User: The target is a universal stress protein from Oxalobacteraceae: MLKILLAVDGSENSLRAAAYIIKRASAAKDAHEVQLLNVQHPLHGDISAFVGSAQVKQYHHDEGMKAIAKARTMLEQAGIAHQYHLFVGDPASTVVRCAREWGCDEIAVGTQGHTAIANLFLGSVSSKIVSLSDVPVLLVK

The starting design is a 74-residue minibinder: MEDVEVYEDGDQYKVAKRFEVEGKLLKVYFLVDKKELDPKVLVVPEPDNDPDLVRRNHKSMKREIREFLEEYQQ

Predicted starting complex, target first:
């Protein structure tokens, strides 16, 4: 059983990562399990002071569900074993902590840009994930 | 190492190297903090990059890159 943490934010980059993981899992002899993860940044303190804590929780839940919606549908339609998780917090540290706690073998993230060494573009979150990770990080274009 | 590319970016090295594993050529990238020299493994999934081979071999790959950079710094 290969366990893959797939971090998505709903962007086209993250959906390409989901598509790659599905293609790999569908062609593989070994069983794959996907841990689908979205991490929402906490709302700024000024905004949370104007709305109640229940409204803040609903906002994060709704945004998280929107962020995973297409990836979740893709996994379901492909028959790939998966669970989804929504968190609020620092994305990079949360991704790495979850990968460790769930015993994931790899972390997959979407990216944009070139793969030439001088032009290797890592977003600030992706860079932090790589620097903290004990497992290989798949940088899907 | 003839197939090693090193790029310095602030406090980090960005390293790319080709490895031959089980008859396949793999291009693997590493981000390495200059002070810790503890390479972190990146894989760009391409038709000729096999993430499963990298996953199974990443400890030896990291060791090789660390040793290379220890000499590179001198």
């Amino acid at each position: 059983m290969l366990k893959i943490l797939l971090a998505v934010d709903g962007s086209e980059n993250s959906l390409r990562a989901a598509a790659y993981i599905i293609k790999r899992a569908s062609a593989a002899k070994d069983a794959h399990e996907v841990q689908l993860l979205n991490v929402q940044h906490p709302l700024h303190g000024d905004i949370s002071a104007f709305v109640g804590s229940a409204q803040v929780k609903q906002y994060h839940h709704d945004e998280g569900m929107k962020a995973i919606a297409k990836a979740r549908t893709m996994l379901e339609q492909a028959g790939i074993a998966h669970q989804y998780h929504l968190f609020v917090g620092d994305p990079a540290s949360t991704v790495v902590r979850c990968a460790r706690e769930w015993g994931c073998d790899e972390i997959a993230v979407g990216t944009q840009g070139h793969t030439a060494i001088a032009n290797l573009f890592l977003g600030s979150v992706s860079s932090k994930i790589v620097s903290l990770s004990d497992v290989p990080v798949l940088l899907v274009k | 190492m003839e197939d090693v590319e090193v790029y310095e970016d602030g406090d980090q090295y960005k390293v790319a190297k080709r490895f031959e594993v089980e008859g396949k050529l793999l291009k693997v990238y590493f981000l390495v903090d200059k002070k810790e020299l503890d390479p972190k493994v990146l894989v760009v999934p391409e038709p000729d990059n096999d993430p499963d081979l990298v996953r199974r071999n990443h400890k030896s790959m990291k060791r090789e890159i660390r040793e290379f950079l220890e000499e590179y710094q001198q």

How does it sit?

Expert: All structures and outcomes here are computed, not measured. The binder's fourth strand pairs with a target strand, Val41 and Val43 forming backbone hydrogen bonds to target Val137 and Leu139. Its other strands cover target Ile117, while its helix makes salt bridges to target Arg24 and Glu106.

User: What if the binder has glycine in place of Lys14, tyrosine in place of Leu31, isoleucine in place of Pro45 and glycine in place of Arg55?

Expert: This variant is predicted to impair binding severely. No reliable pose emerges, so contacts cannot explain it, though the glycines remove side chains that meet target Ile117 and Glu106.

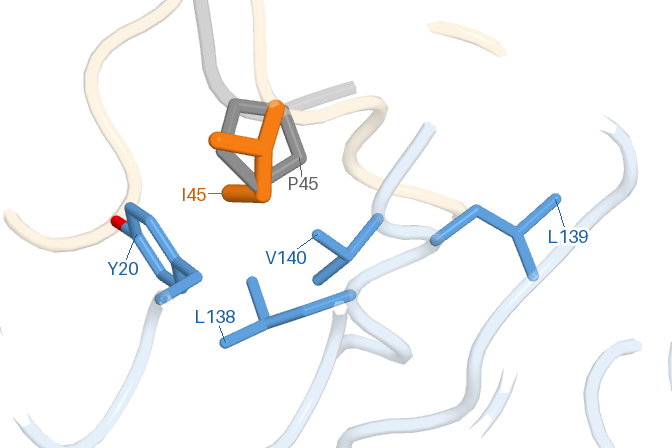
Isoleucine in place of Pro45 near target Tyr20, with the old side chain gray, the new orange and target residues blue. The close-ups each come from a single predicted structure, whose polar contacts are dashed; some don't hold up in repeat predictions, and the text doesn't count them.

User: And glycine in place of Asp3, threonine in place of Tyr29, alanine in place of Pro45 and tryptophan in place of His58?

Expert: The modelled interaction gets weaker. Loop residue Ala45 gains a backbone hydrogen bond to target Leu139, but position 29, on the third strand, loses target Thr115 and Leu120, and Asp52 loses its salt bridge. No single edit can be blamed.

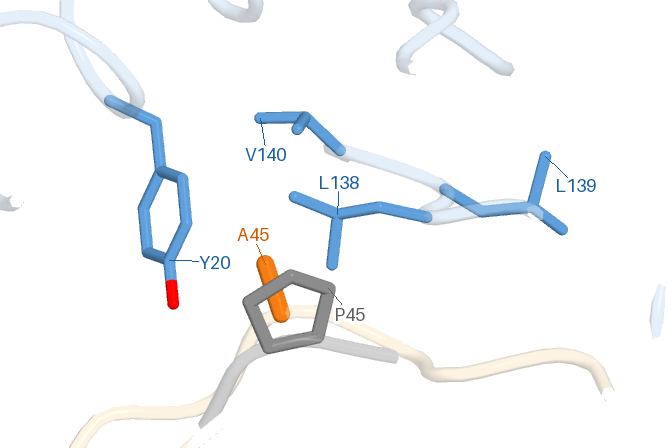
Alanine in place of Pro45 near target Tyr20 and Leu139.

User: What about isoleucine in place of Val41 and leucine in place of Pro45?

Expert: It underperforms badly in silico. Both positions keep their partners and Lys40 gains polar contacts, although Val44 loses target Lys141. The contacts hardly explain so large a drop.

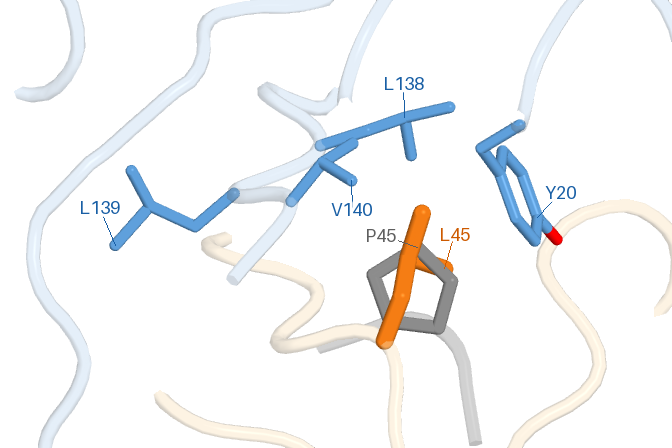
Leucine in place of Pro45 near target Tyr20 and Val140.

User: Methionine in place of both Lys14 and Arg55?

Expert: That is predicted to impair binding. Met55 preserves the helix's packing but, being uncharged, loses the salt bridge to target Glu106. Met14 gives up a hydrogen bond to target Leu120. Either loss may contribute.

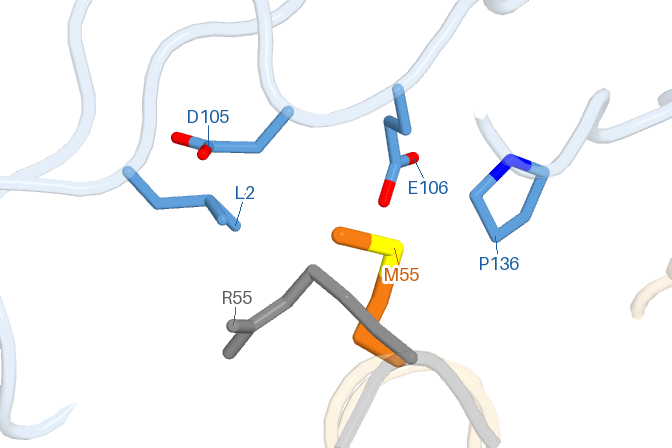
Methionine in place of Arg55 near target Leu2 and Glu106.

User: How about valine in place of Tyr7, phenylalanine in place of Lys14, serine in place of Ala16 and isoleucine in place of Leu31?

Expert: This variant outperforms in silico and becomes the parent sequence for further edits. On the second strand, Phe14 packs against target Leu120 instead of hydrogen bonding. Ile31 keeps target Val130, Val7 and Ser16 graze target Ile117, and Lys40 gains a salt bridge to target Asp134. A ring may suit this hydrophobic patch, but its effect is not isolated.

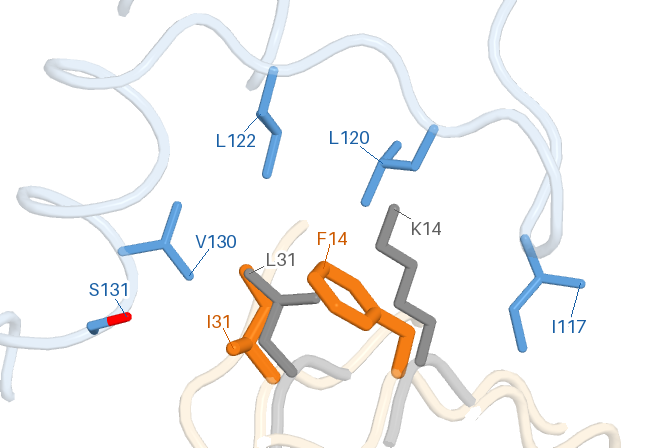
Isoleucine in place of Leu31 and phenylalanine in place of Lys14 near target Leu120 and Val130.

User: Alanine in place of both Leu42 and Pro45?

Expert: The modelled interaction gets stronger, and both edits join the parent sequence. Ala42 retains target Val130 and Leu139, while Ile31 now reaches target Ser127 and Ser131. Ala45 has the backbone NH that proline lacks and hydrogen bonds to target Leu139. Plausibly, the strand pairing lengthens and the sheet settles closer.

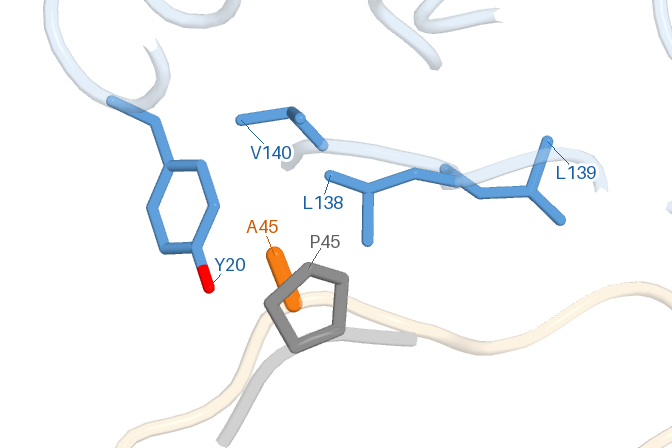
Alanine in place of Pro45 near target Leu138 and Leu139.

User: Glutamate in place of Asp9, methionine in place of Ile31, leucine in place of Ala42 and aspartate in place of Glu46?

Expert: Predicted binding is greatly impaired. Leu42 touches more target residues, but Met31 loses target Ser131 and Asp46 has no stable partner. Extra bulk at 42 may hinder the fit.

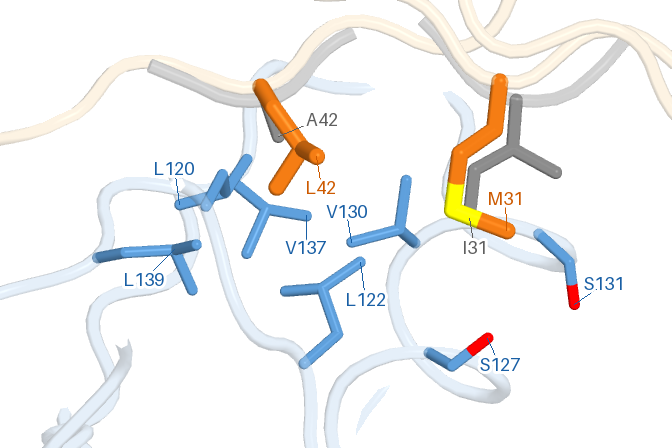
Leucine in place of Ala42 and methionine in place of Ile31 near target Val130.

User: Lysine in place of Phe14 and asparagine in place of Tyr29?

Expert: It performs about the same in silico, so the parent sequence stays. Packing against target Ile117, Phe121 and Leu122 disappears from these positions, while Gln12 gains a hydrogen bond to target Ser131. Neither ring seems essential.

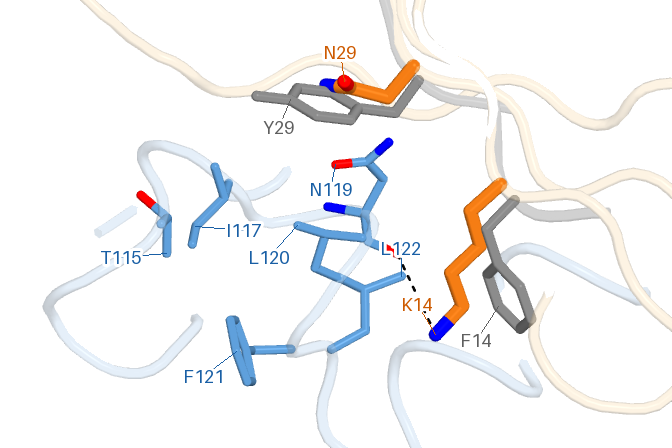
Lysine in place of Phe14 and asparagine in place of Tyr29 near target Ile117 and Phe121.

User: Histidine in place of Lys40, isoleucine in place of Val41, arginine in place of Ala42 and leucine in place of Pro51?

Expert: The modelled interaction gets far weaker, and the binder's placement is uncertain. Arginine may force a long, charged side chain against hydrophobic target Val130 and Leu139, while histidine probably forfeits Lys40's salt bridge.

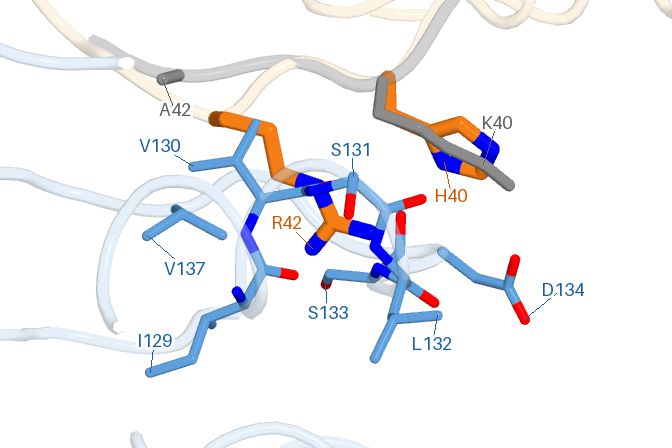
Arginine in place of Ala42 and histidine in place of Lys40, overlaid on the parent's pose near target Val130 and Asp134.

User: What about tryptophan in place of both Val41 and Val43, isoleucine in place of Glu46 and lysine in place of Arg55?

Expert: It underperforms sharply in silico, without a dependable pose. The valines lie against target Pro136 and Leu138, where large rings might disrupt strand pairing.

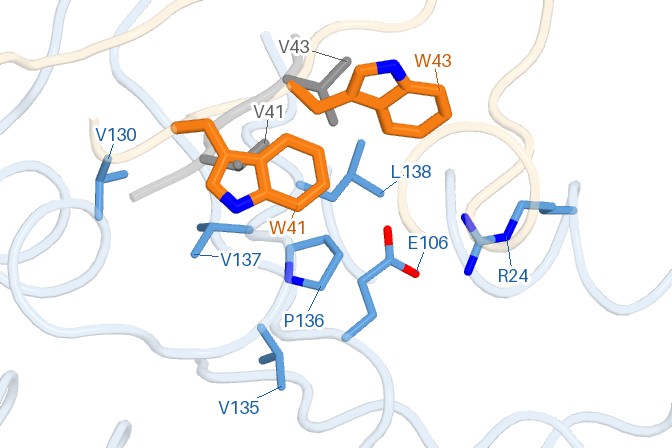
Tryptophan in place of Val41 and Val43 near target Pro136 and Leu138.

User: Isoleucine in place of Val4, valine in place of Ala45 and asparagine in place of both Phe14 and Glu46?

Expert: These edits are predicted to impair binding. Val45 keeps the backbone hydrogen bond but loses target Leu138, and Asn14 loses target Leu122, although Arg55 regains its salt bridge. Alanine may fit position 45 better than branched valine.

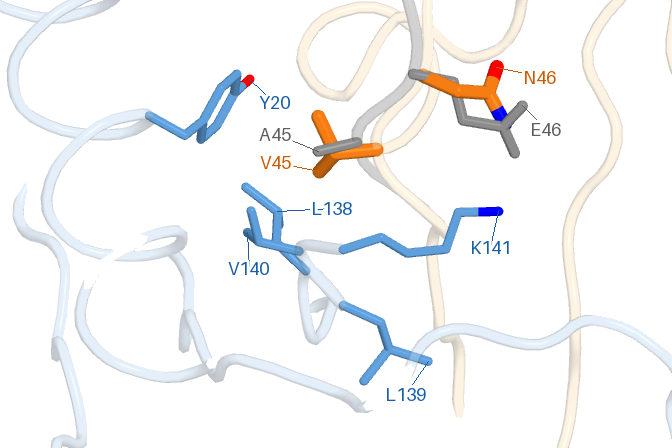
Valine in place of Ala45 and asparagine in place of Glu46 near target Tyr20 and Lys141.

User: Phenylalanine in place of both Ile31 and Ala42, tyrosine in place of Lys40 and methionine in place of His58?

Expert: The modelled interaction weakens greatly, leaving no trustworthy arrangement. Binder positions 31, 40 and 42 all touch target Val130 in the parent, so three rings probably crowd it.

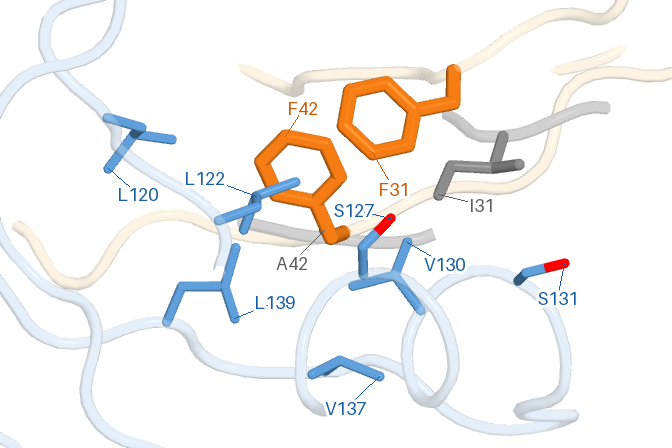
Phenylalanine in place of Ala42 and Ile31 near target Val130 and Leu139.

User: Methionine in place of Val15, tryptophan in place of both Lys40 and Val43, and phenylalanine in place of Pro51?

Expert: In silico, this variant underperforms heavily and cannot be placed reliably. It removes the charge facing target Asp134 and enlarges two residues resting on target Leu138, perhaps beyond the available room.

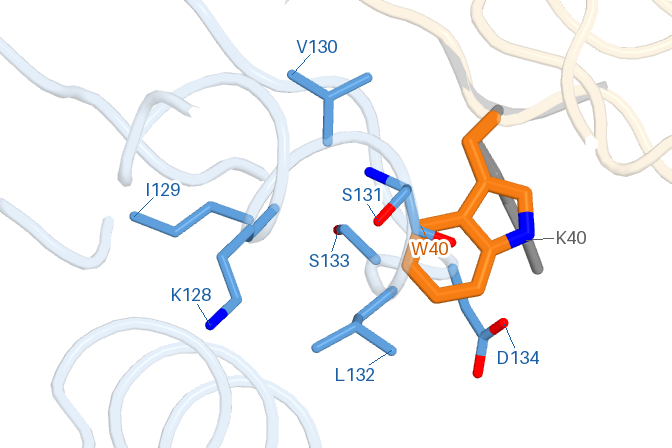
Tryptophan in place of Lys40, overlaid on the parent's pose near target Ser131 and Asp134.

User: And tyrosine in place of both Ile31 and Lys40, isoleucine in place of Ala42 and arginine in place of Lys62?

Expert: Binding is predicted to be severely impaired. The pose is unresolved, so crowding around target Val130 is again only an inference.

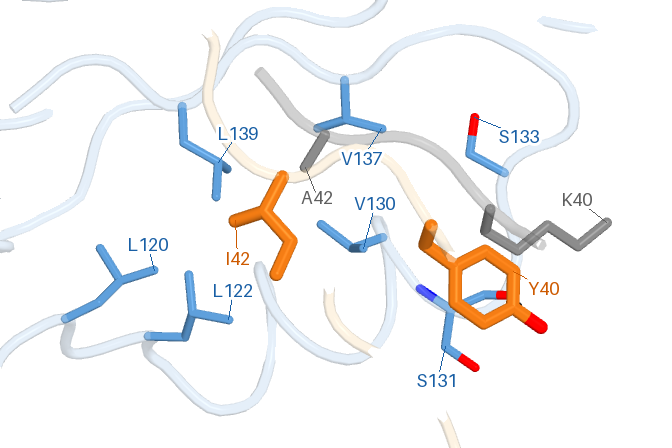
Tyrosine in place of Lys40 and isoleucine in place of Ala42 near target Val130.

User: Glutamate in place of Tyr29, alanine in place of Val44 and glycine in place of both Ile31 and Glu46?

Expert: The modelled interaction gets much weaker. Glu29 still meets target Ile117, but Gly31 loses all of isoleucine's packing and Ala44 loses target Lys141. Glycine may also loosen the sheet.

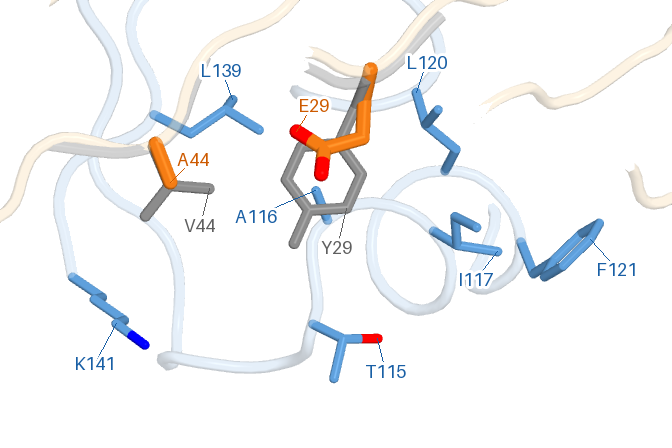
Glutamate in place of Tyr29 and alanine in place of Val44 near target Ile117 and Lys141.

User: Glutamate in place of both Asp9 and Arg55, isoleucine in place of Val41 and leucine in place of Ala42?

Expert: It underperforms by a wide margin in silico, with no convincing pose. The pairing strand gains bulk, and Glu55 might be repelled by target Asp105 and Glu106.

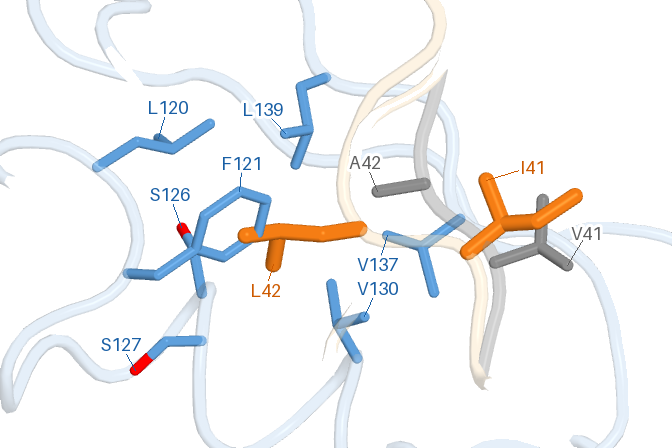
Leucine in place of Ala42 and isoleucine in place of Val41, overlaid on the parent's pose near target Val130 and Val137.

User: Which design comes out best?

Expert: The parent sequence carrying Val7, Phe14, Ser16, Ile31, Ala42 and Ala45 far outperforms the start in silico, with a confidently predicted interface: MEDVEVVEDGDQYFVSKRFEVEGKLLKVYFIVDKKELDPKVAVVAEPDNDPDLVRRNHKSMKREIREFLEEYQQ

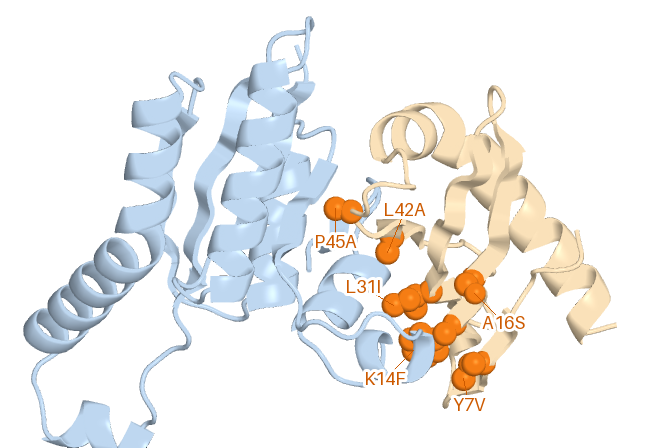
The final complex, target pale blue and binder pale orange, with side chains changed from the start as orange spheres.

User: What does this target want from a binder?

Expert: The predictions favor a compact strand paired with target Val137 through Leu139: valines at binder positions 41, 43 and 44, alanine at 42, and alanine at 45 to add a backbone hydrogen bond. They also favor aliphatic Ile31 against target Val130 and positive Lys40 beside target Asp134. Binder positions 14 and 29 appear more tolerant.

They disfavor bigger side chains at 41 to 43 or 45, rings at 31 or 40, and glycine at 31. Because every variant combines edits, these preferences remain inferences.